# Reshaping a minibinder for a DinB family protein

Target, a DinB family protein from an Ignavibacteria bacterium: MERAIMRPDSTEYAPYYEQYISAVPDGDLIHILELQLETSSTLFKSLSDAQAITTYQPGKWTIKQVLRHVIDAERIFTFRALCIARGERQELPGFDQEEYVRQSDCNEYPWHDLVEEFQHVRHATISLFRSLPPDAWFRRGVASKFEVTVRALAYITAGHERHHTEIIRTRYL

Starting minibinder, 66 residues: MKEKELTEKQLELLIELAKESNQITYEEAKENFGSAFKFYLRGPDGDEPTRIFIFEKDGKYYYEIK

In silico complex, binder last:
């Protein structure tokens, strides 16, 4: 009998993340992450270098900067998931997403290398989540002041990427 | 979307974040909008602002995001 990772209860994550978690469809979360890898990679590979440095409004990120942020955030969310799954009790730090994008200087980085990094990071995410013992999914920690569970972070990872990929589709393209 | 219950700790943190960003206070929002109010909050990691509606029902606090 297959068991899907159950959606987290709303007390398992900062309220801000509800928008990401609610965007994740019902089903096997690991399969959803695999499907998102395929569909998002197809989208990103369809974009030209010229499209990747566009923005839809002054002061907004380029598509490269959006993808840079998505990759950085996935690394951070899954690092939090790793630490909490391993019993970490210390508060895990937040990060300044604007500063991370600025410091990356990613508009000078080749688009195809960024798409490849996205794929590598997602593969690592899937490997981590497949490796977790069942009880680890329910373990709780604190990140950026809010309590969060491992399964909440997994849903946030999937939903956060969906959110930004949808922004690319609907506002940039 | 459907409302979600807030813990007291979550509510305190949301109010603290709203005060740090010079938004309408909880008291001002309650006076102007009855038992419901909204904040424009950045996420825990400085994410883009989103609207969070907070309201009280039967002695408990709830939220929705739109």

The site includes a largely helical stretch of the target from Ser10 to Tyr20, along with Arg80, Phe95, Gln97 and Ser144 to Phe146. All structures and binding outcomes here are computed, not measured.

Each candidate makes replacements in the template, the best binder so far, and is compared with it.

## 1. What do Ala36Gly and Arg42Glu do?

Both sit in binder loops. Ala36 has no steady target contact, and Arg42 grazes target Tyr16.

Prediction: The candidate ranks about the same, so the template stays. Neither new residue holds a contact, which may explain why reversing a charge matters so little.

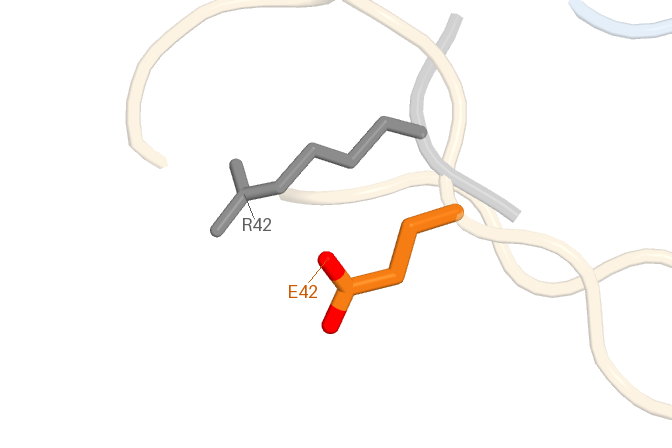
Arg42Glu, with no target residue close enough to draw; close-ups show old side chains gray, new ones orange and target residues blue. In every panel, a dashed line is a polar contact in that particular model; the discussion ignores those that don't recur across predictions.

## 2. How do Leu13Ile, Leu41Met and Asp47Gln fare?

In the binder's first helix, Leu13 packs against target Lys145 and Phe146. Strand residue Leu41 brushes target Tyr16, while loop residue Asp47 lies against target Tyr16 and Gln97.

Prediction: This candidate is more likely to bind, by the model, and becomes the template. Ile13 keeps only Phe146, Gln47 keeps both partners, and Met41 packs against Tyr16. Binder Asp45 also gains a hydrogen bond to target Ser144. Methionine's flexible reach may help, but the three replacements share the credit.

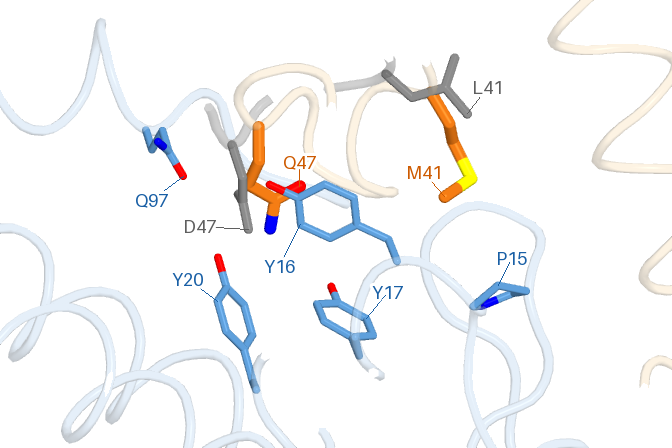
Asp47Gln and Leu41Met near target Pro15, Tyr16, Tyr17, Tyr20 and Gln97.

## 3. What happens with Lys4Phe?

Lys4, in the binder's opening loop, rests against target Ser10 and Glu18 and forms a salt bridge with the latter.

Prediction: It ranks far worse and is dropped. The model cannot place the binder reliably. Phenylalanine cannot form the salt bridge, which this particular template may depend on.

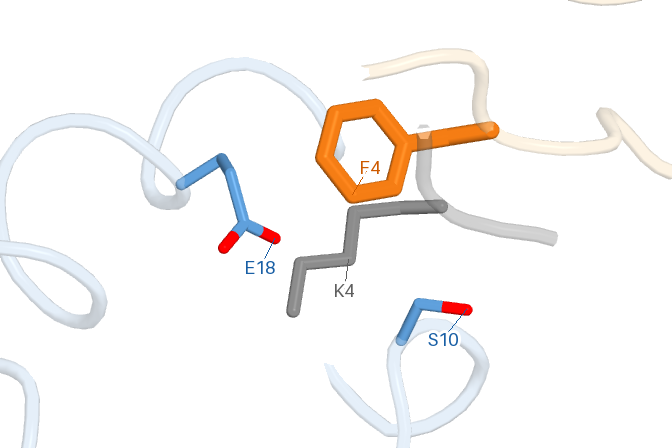
Lys4Phe beside target Ser10 and Glu18.

## 4. What about Gln10Met with Gly43Met?

Gln10, in the binder's first helix, hydrogen bonds to the backbone of target Ser10 and Tyr13. Loop residue Gly43 only skims target Tyr16.

Prediction: Binding is much less likely, by the model, and the template stands. No dependable pose emerges. Methionine cannot reproduce the amide's hydrogen bonds, though losing glycine's flexibility could also matter.

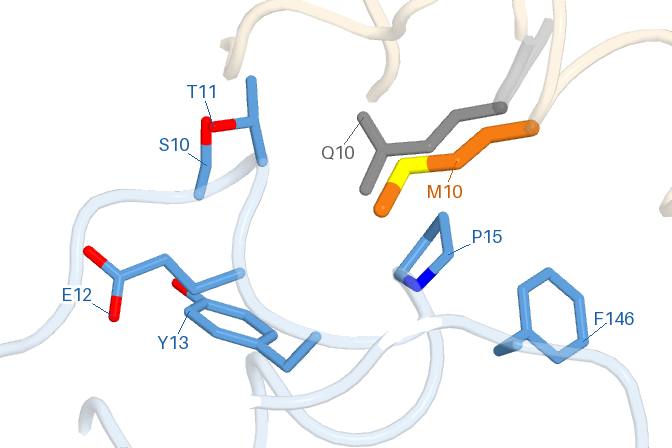
Gln10Met near target Ser10, Tyr13 and Phe146.

## 5. Where do Gln10Leu, Met41Leu and Asp45His lead?

Binder Gln10 bonds to the target backbone, and Met41 packs against target Tyr16. Loop residue Asp45 forms a salt bridge with target Arg80 and hydrogen bonds to target Tyr17, Ser144 and the Phe95 backbone.

Prediction: The trio ranks far worse, with no reliable pose, and is discarded. The starting binder accommodated Leu41, so suspicion falls on the polar contacts at positions 10 and 45.

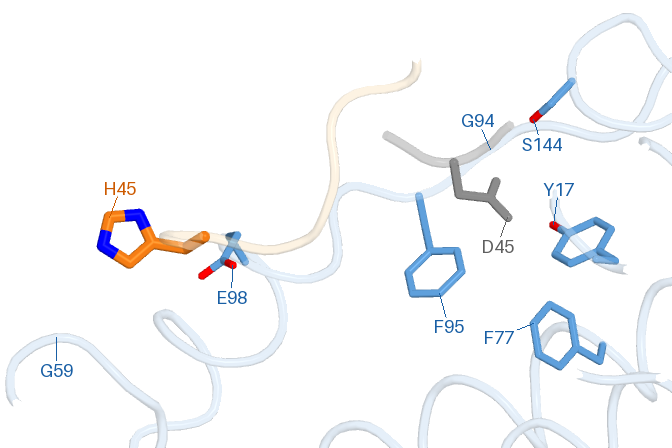
Asp45His laid onto the template's pose, near target Tyr17, Phe95 and Ser144.

## 6. What does Pro44Lys do?

In a binder loop, Pro44 nestles against target Tyr16, Tyr17 and Phe146.

Prediction: The model finds binding far less likely, so proline stays. The binder's placement becomes uncertain. Proline's compact ring probably suits these aromatics and stiffens the loop beside Asp45 in a way that long, charged lysine cannot.

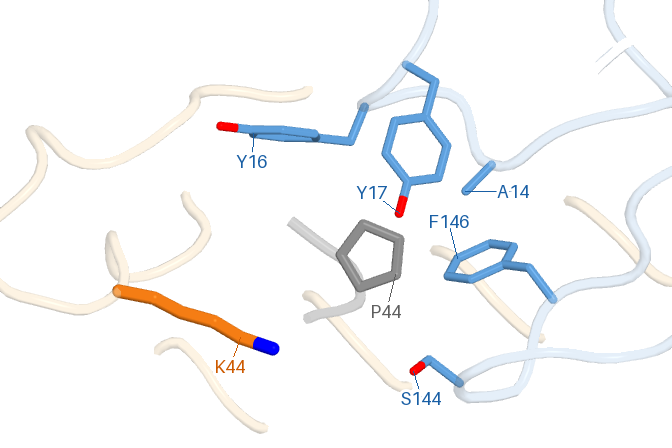
Pro44Lys laid onto the template's pose, among target Tyr16, Tyr17 and Phe146.

## 7. How does Thr7Ser compare?

Thr7, just before the binder's first helix, touches target Thr11.

Prediction: Serine ranks better and enters the template. It has one methyl group fewer and still touches Thr11, so the contacts do not explain the gain.

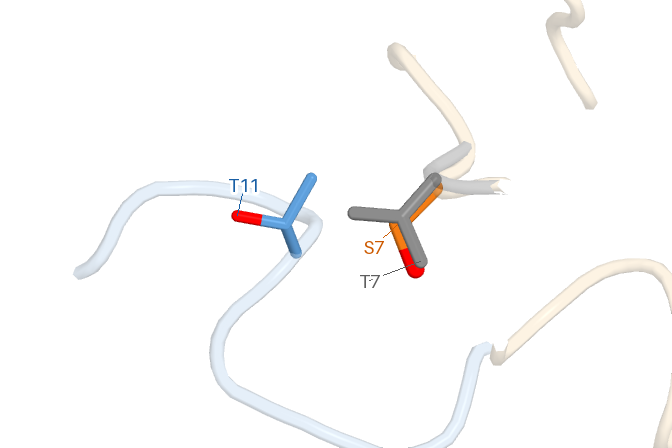
Thr7Ser beside target Thr11.

## 8. What follows from Gln10Met and Leu14Asp?

Binder Gln10 now touches target Thr11 as well as bonding to the target backbone. One helical turn along, Leu14 packs against target Pro15 and Phe146.

Prediction: The pair ranks far worse and is set aside. No convincing pose is found. Losing the amide and putting a charge against nonpolar rings are both plausible causes.

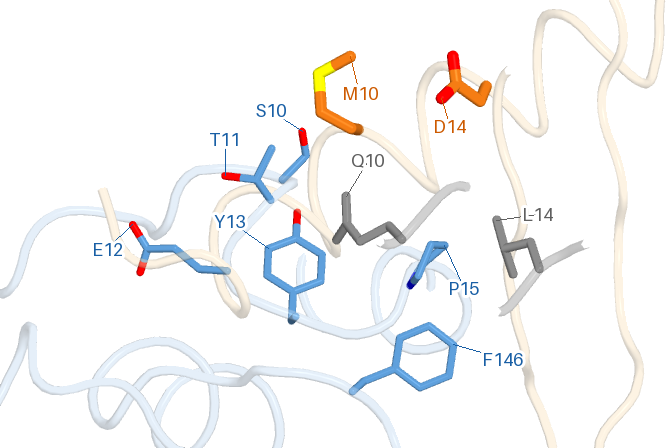
Gln10Met and Leu14Asp laid onto the template's pose, near target Ser10, Tyr13, Pro15 and Phe146.

## 9. How do Glu5Arg, Glu48Ala and Thr50Val fare?

Binder loop residues Glu5 and Glu48 use their backbones to hydrogen bond with target Ser10 and Tyr16, respectively. Strand residue Thr50 packs against that tyrosine.

Prediction: The ranking hardly moves, and the template is kept. All three contacts survive, probably because backbone bonds need no particular side chain and valine resembles threonine in shape.

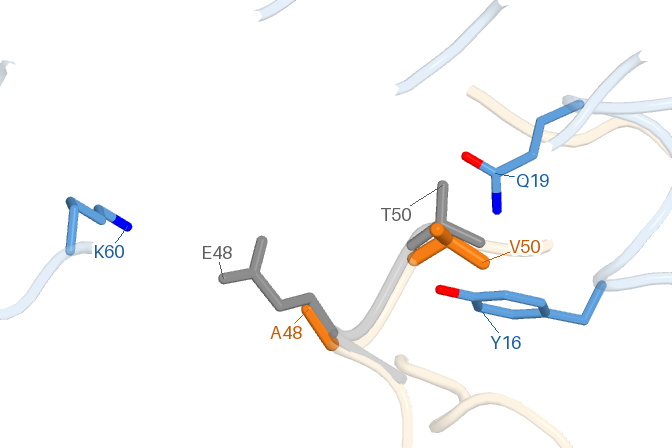
Glu48Ala and Thr50Val near target Tyr16, Gln19 and Lys60.

## 10. What happens with Lys60Glu?

The binder's own Lys60, in its third strand, has no steady contact with the target.

Prediction: This candidate is far less likely to bind, by the model, and is dropped. It has no trustworthy pose, a loss the interface contacts cannot explain.

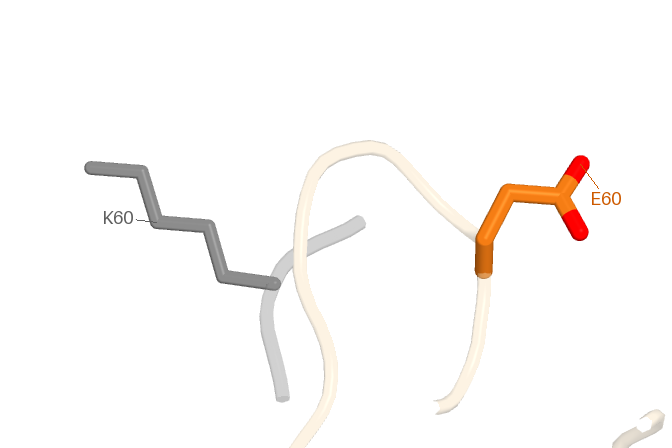
Lys60Glu laid onto the template's pose, with no target residue close enough to draw.

## 11. What about Ala36Gly with Glu48Pro?

Binder Ala36 makes no lasting target contact, while the Glu48 backbone bonds to target Tyr16.

Prediction: The pair ranks better, and both carry forward. Gly36 remains without a partner, and Pro48 keeps the bond. Binder Asp45 gains a backbone-to-backbone hydrogen bond with target Gln97, and Gln47 bonds to target Tyr20, although Pro44 loses target Phe146. Proline may steady this loop, but it is not tested alone.

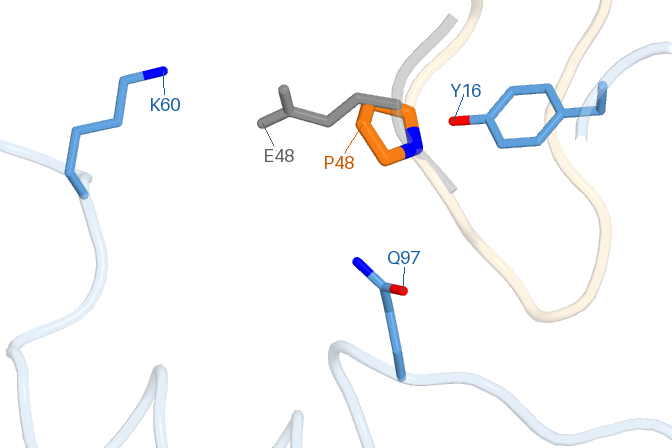
Glu48Pro near target Tyr16, Lys60 and Gln97.

## 12. What do Thr50Leu and Ile65Leu do?

On the binder's strands, Thr50 meets target Tyr16, and Ile65 lightly touches target Pro15 and Glu18.

Prediction: Binding becomes more likely, by the model, making this the template. Leu50 keeps Tyr16, and Leu65 packs against target Glu18 and Gln19. Leucine branches farther from the backbone than either old residue, which may improve the fit at one or both positions.

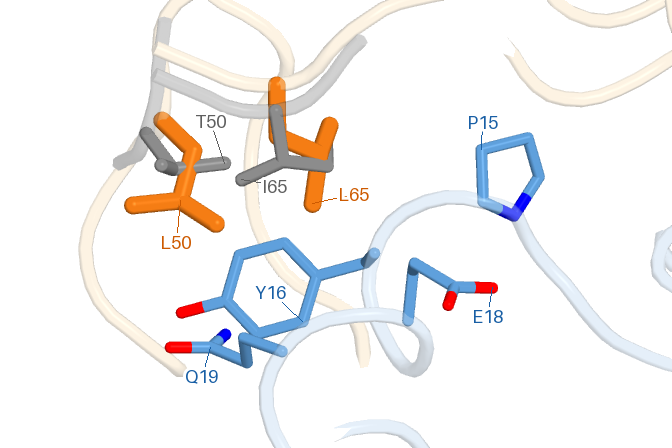
Ile65Leu and Thr50Leu along target Pro15, Tyr16, Glu18 and Gln19.

## 13. Where do Glu5Tyr, Gln10Ser and Gly43Arg lead?

Binder Glu5 bonds through its backbone to target Ser10, and Gly43 grazes target Tyr16. Gln10 bonds to the target backbone and touches target Thr11 and Phe146.

Prediction: The candidate ranks worse and is not kept. The pose shifts. Tyr5 adds contact with Thr11, and Arg43 packs against Tyr16 and bonds to target Gln19. However, binder Ser10 retains only Phe146, and Pro44 leaves target Tyr16 and Tyr17. Serine is probably too short to replace glutamine, and arginine may displace the loop.

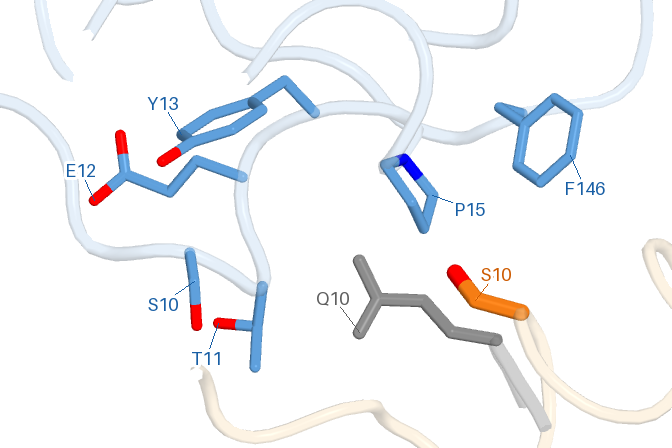
Gln10Ser near target Ser10, Thr11, Tyr13 and Phe146.

## 14. How do Lys4Phe and Lys66Gln compare?

Binder Lys4 still touches target Ser10 and pairs with target Glu18. Lys66, at the binder's end, has no steady partner.

Prediction: Binding is about as likely as before, by the model, and the template is unchanged. Gln66 stays free, and Phe4 packs against both of lysine's partners. Unlike in candidate 3, the pose survives without the salt bridge, perhaps because other contacts now support it.

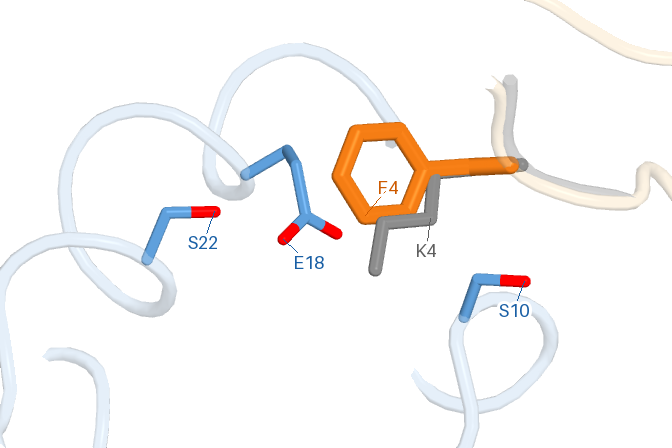
Lys4Phe near target Ser10, Glu18 and Ser22.

## 15. What follows from Ser7Tyr, Met41Asn and Tyr63Trp?

Binder Ser7 touches target Thr11, and Met41 lies against target Tyr16. In the third strand, Tyr63 packs against target Pro15 and Glu18.

Prediction: These rank far worse, and none is retained. The model settles on no reliable pose. The added bulk at 7 and 63 may crowd the interface, or polar asparagine may suit Tyr16 poorly.

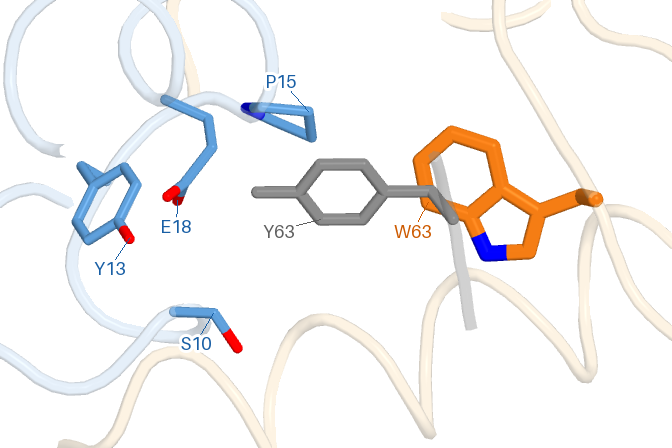
Tyr63Trp laid onto the template's pose, near target Ser10, Tyr13, Pro15 and Glu18.

## 16. What about Lys4Phe with Leu17Gln?

Binder Lys4 contacts target Ser10 and Glu18, while Leu17, in the first helix, packs against target Lys145 and Phe146.

Prediction: This pair ranks better and becomes the template. Phe4 packs against Ser10 and Glu18, and Gln17 merely brushes Phe146. Binder Met41 gains target Pro15, but Leu14 loses Pro15 and Phe146, and binder Glu20 loses a salt bridge to Lys145. These contacts do not clearly explain the gain. Candidate 14 hints that Gln17 contributes, without isolating it.

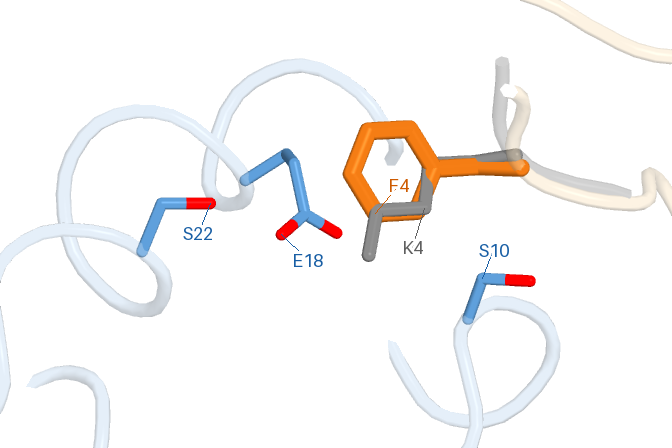
Lys4Phe beside target Ser10, Glu18 and Ser22.

## What this target wants from a binder

Candidate 16 is the best overall, ranking far better than the start, with a confidently predicted interface.

Final sequence: MKEFELSEKQLEILIEQAKESNQITYEEAKENFGSGFKFYMRGPDGQPPLRIFIFEKDGKYYYELK

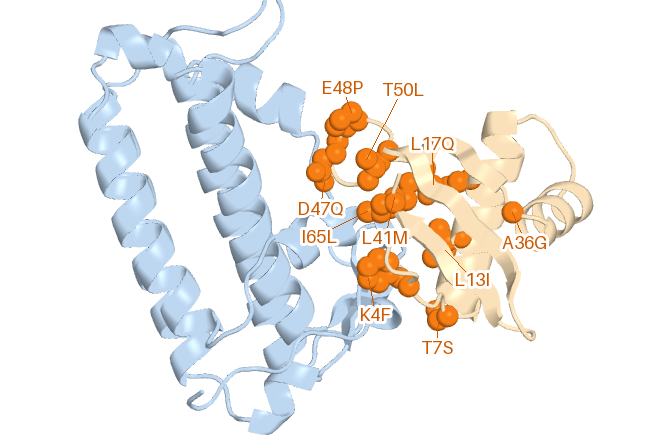
The final complex, with the target pale blue, the binder pale orange and side chains that differ from the start as orange spheres.

The predictions favor surrounding target Tyr16 with nonpolar side chains: binder Met41, Leu50 and especially Pro44. In the same loop as Pro44, they favor a carboxylate at 45 for target Arg80 and Tyr17, an amide at 47 for target Tyr20, and proline at 48.

Elsewhere, they favor binder Gln10 reaching the target backbone, a small serine at 7, and Ile13 against target Phe146. Binder Phe4, Tyr63 and Leu65 gather around target Glu18, though Phe4 is tolerated only in the later templates.

The clearest things to avoid in the binder are lysine at 44 and glutamate at 60. Every candidate that replaces Gln10, Gly43 or Asp45 also ranks worse, as does the one with Asp14, but always alongside other replacements, so those warnings are less certain.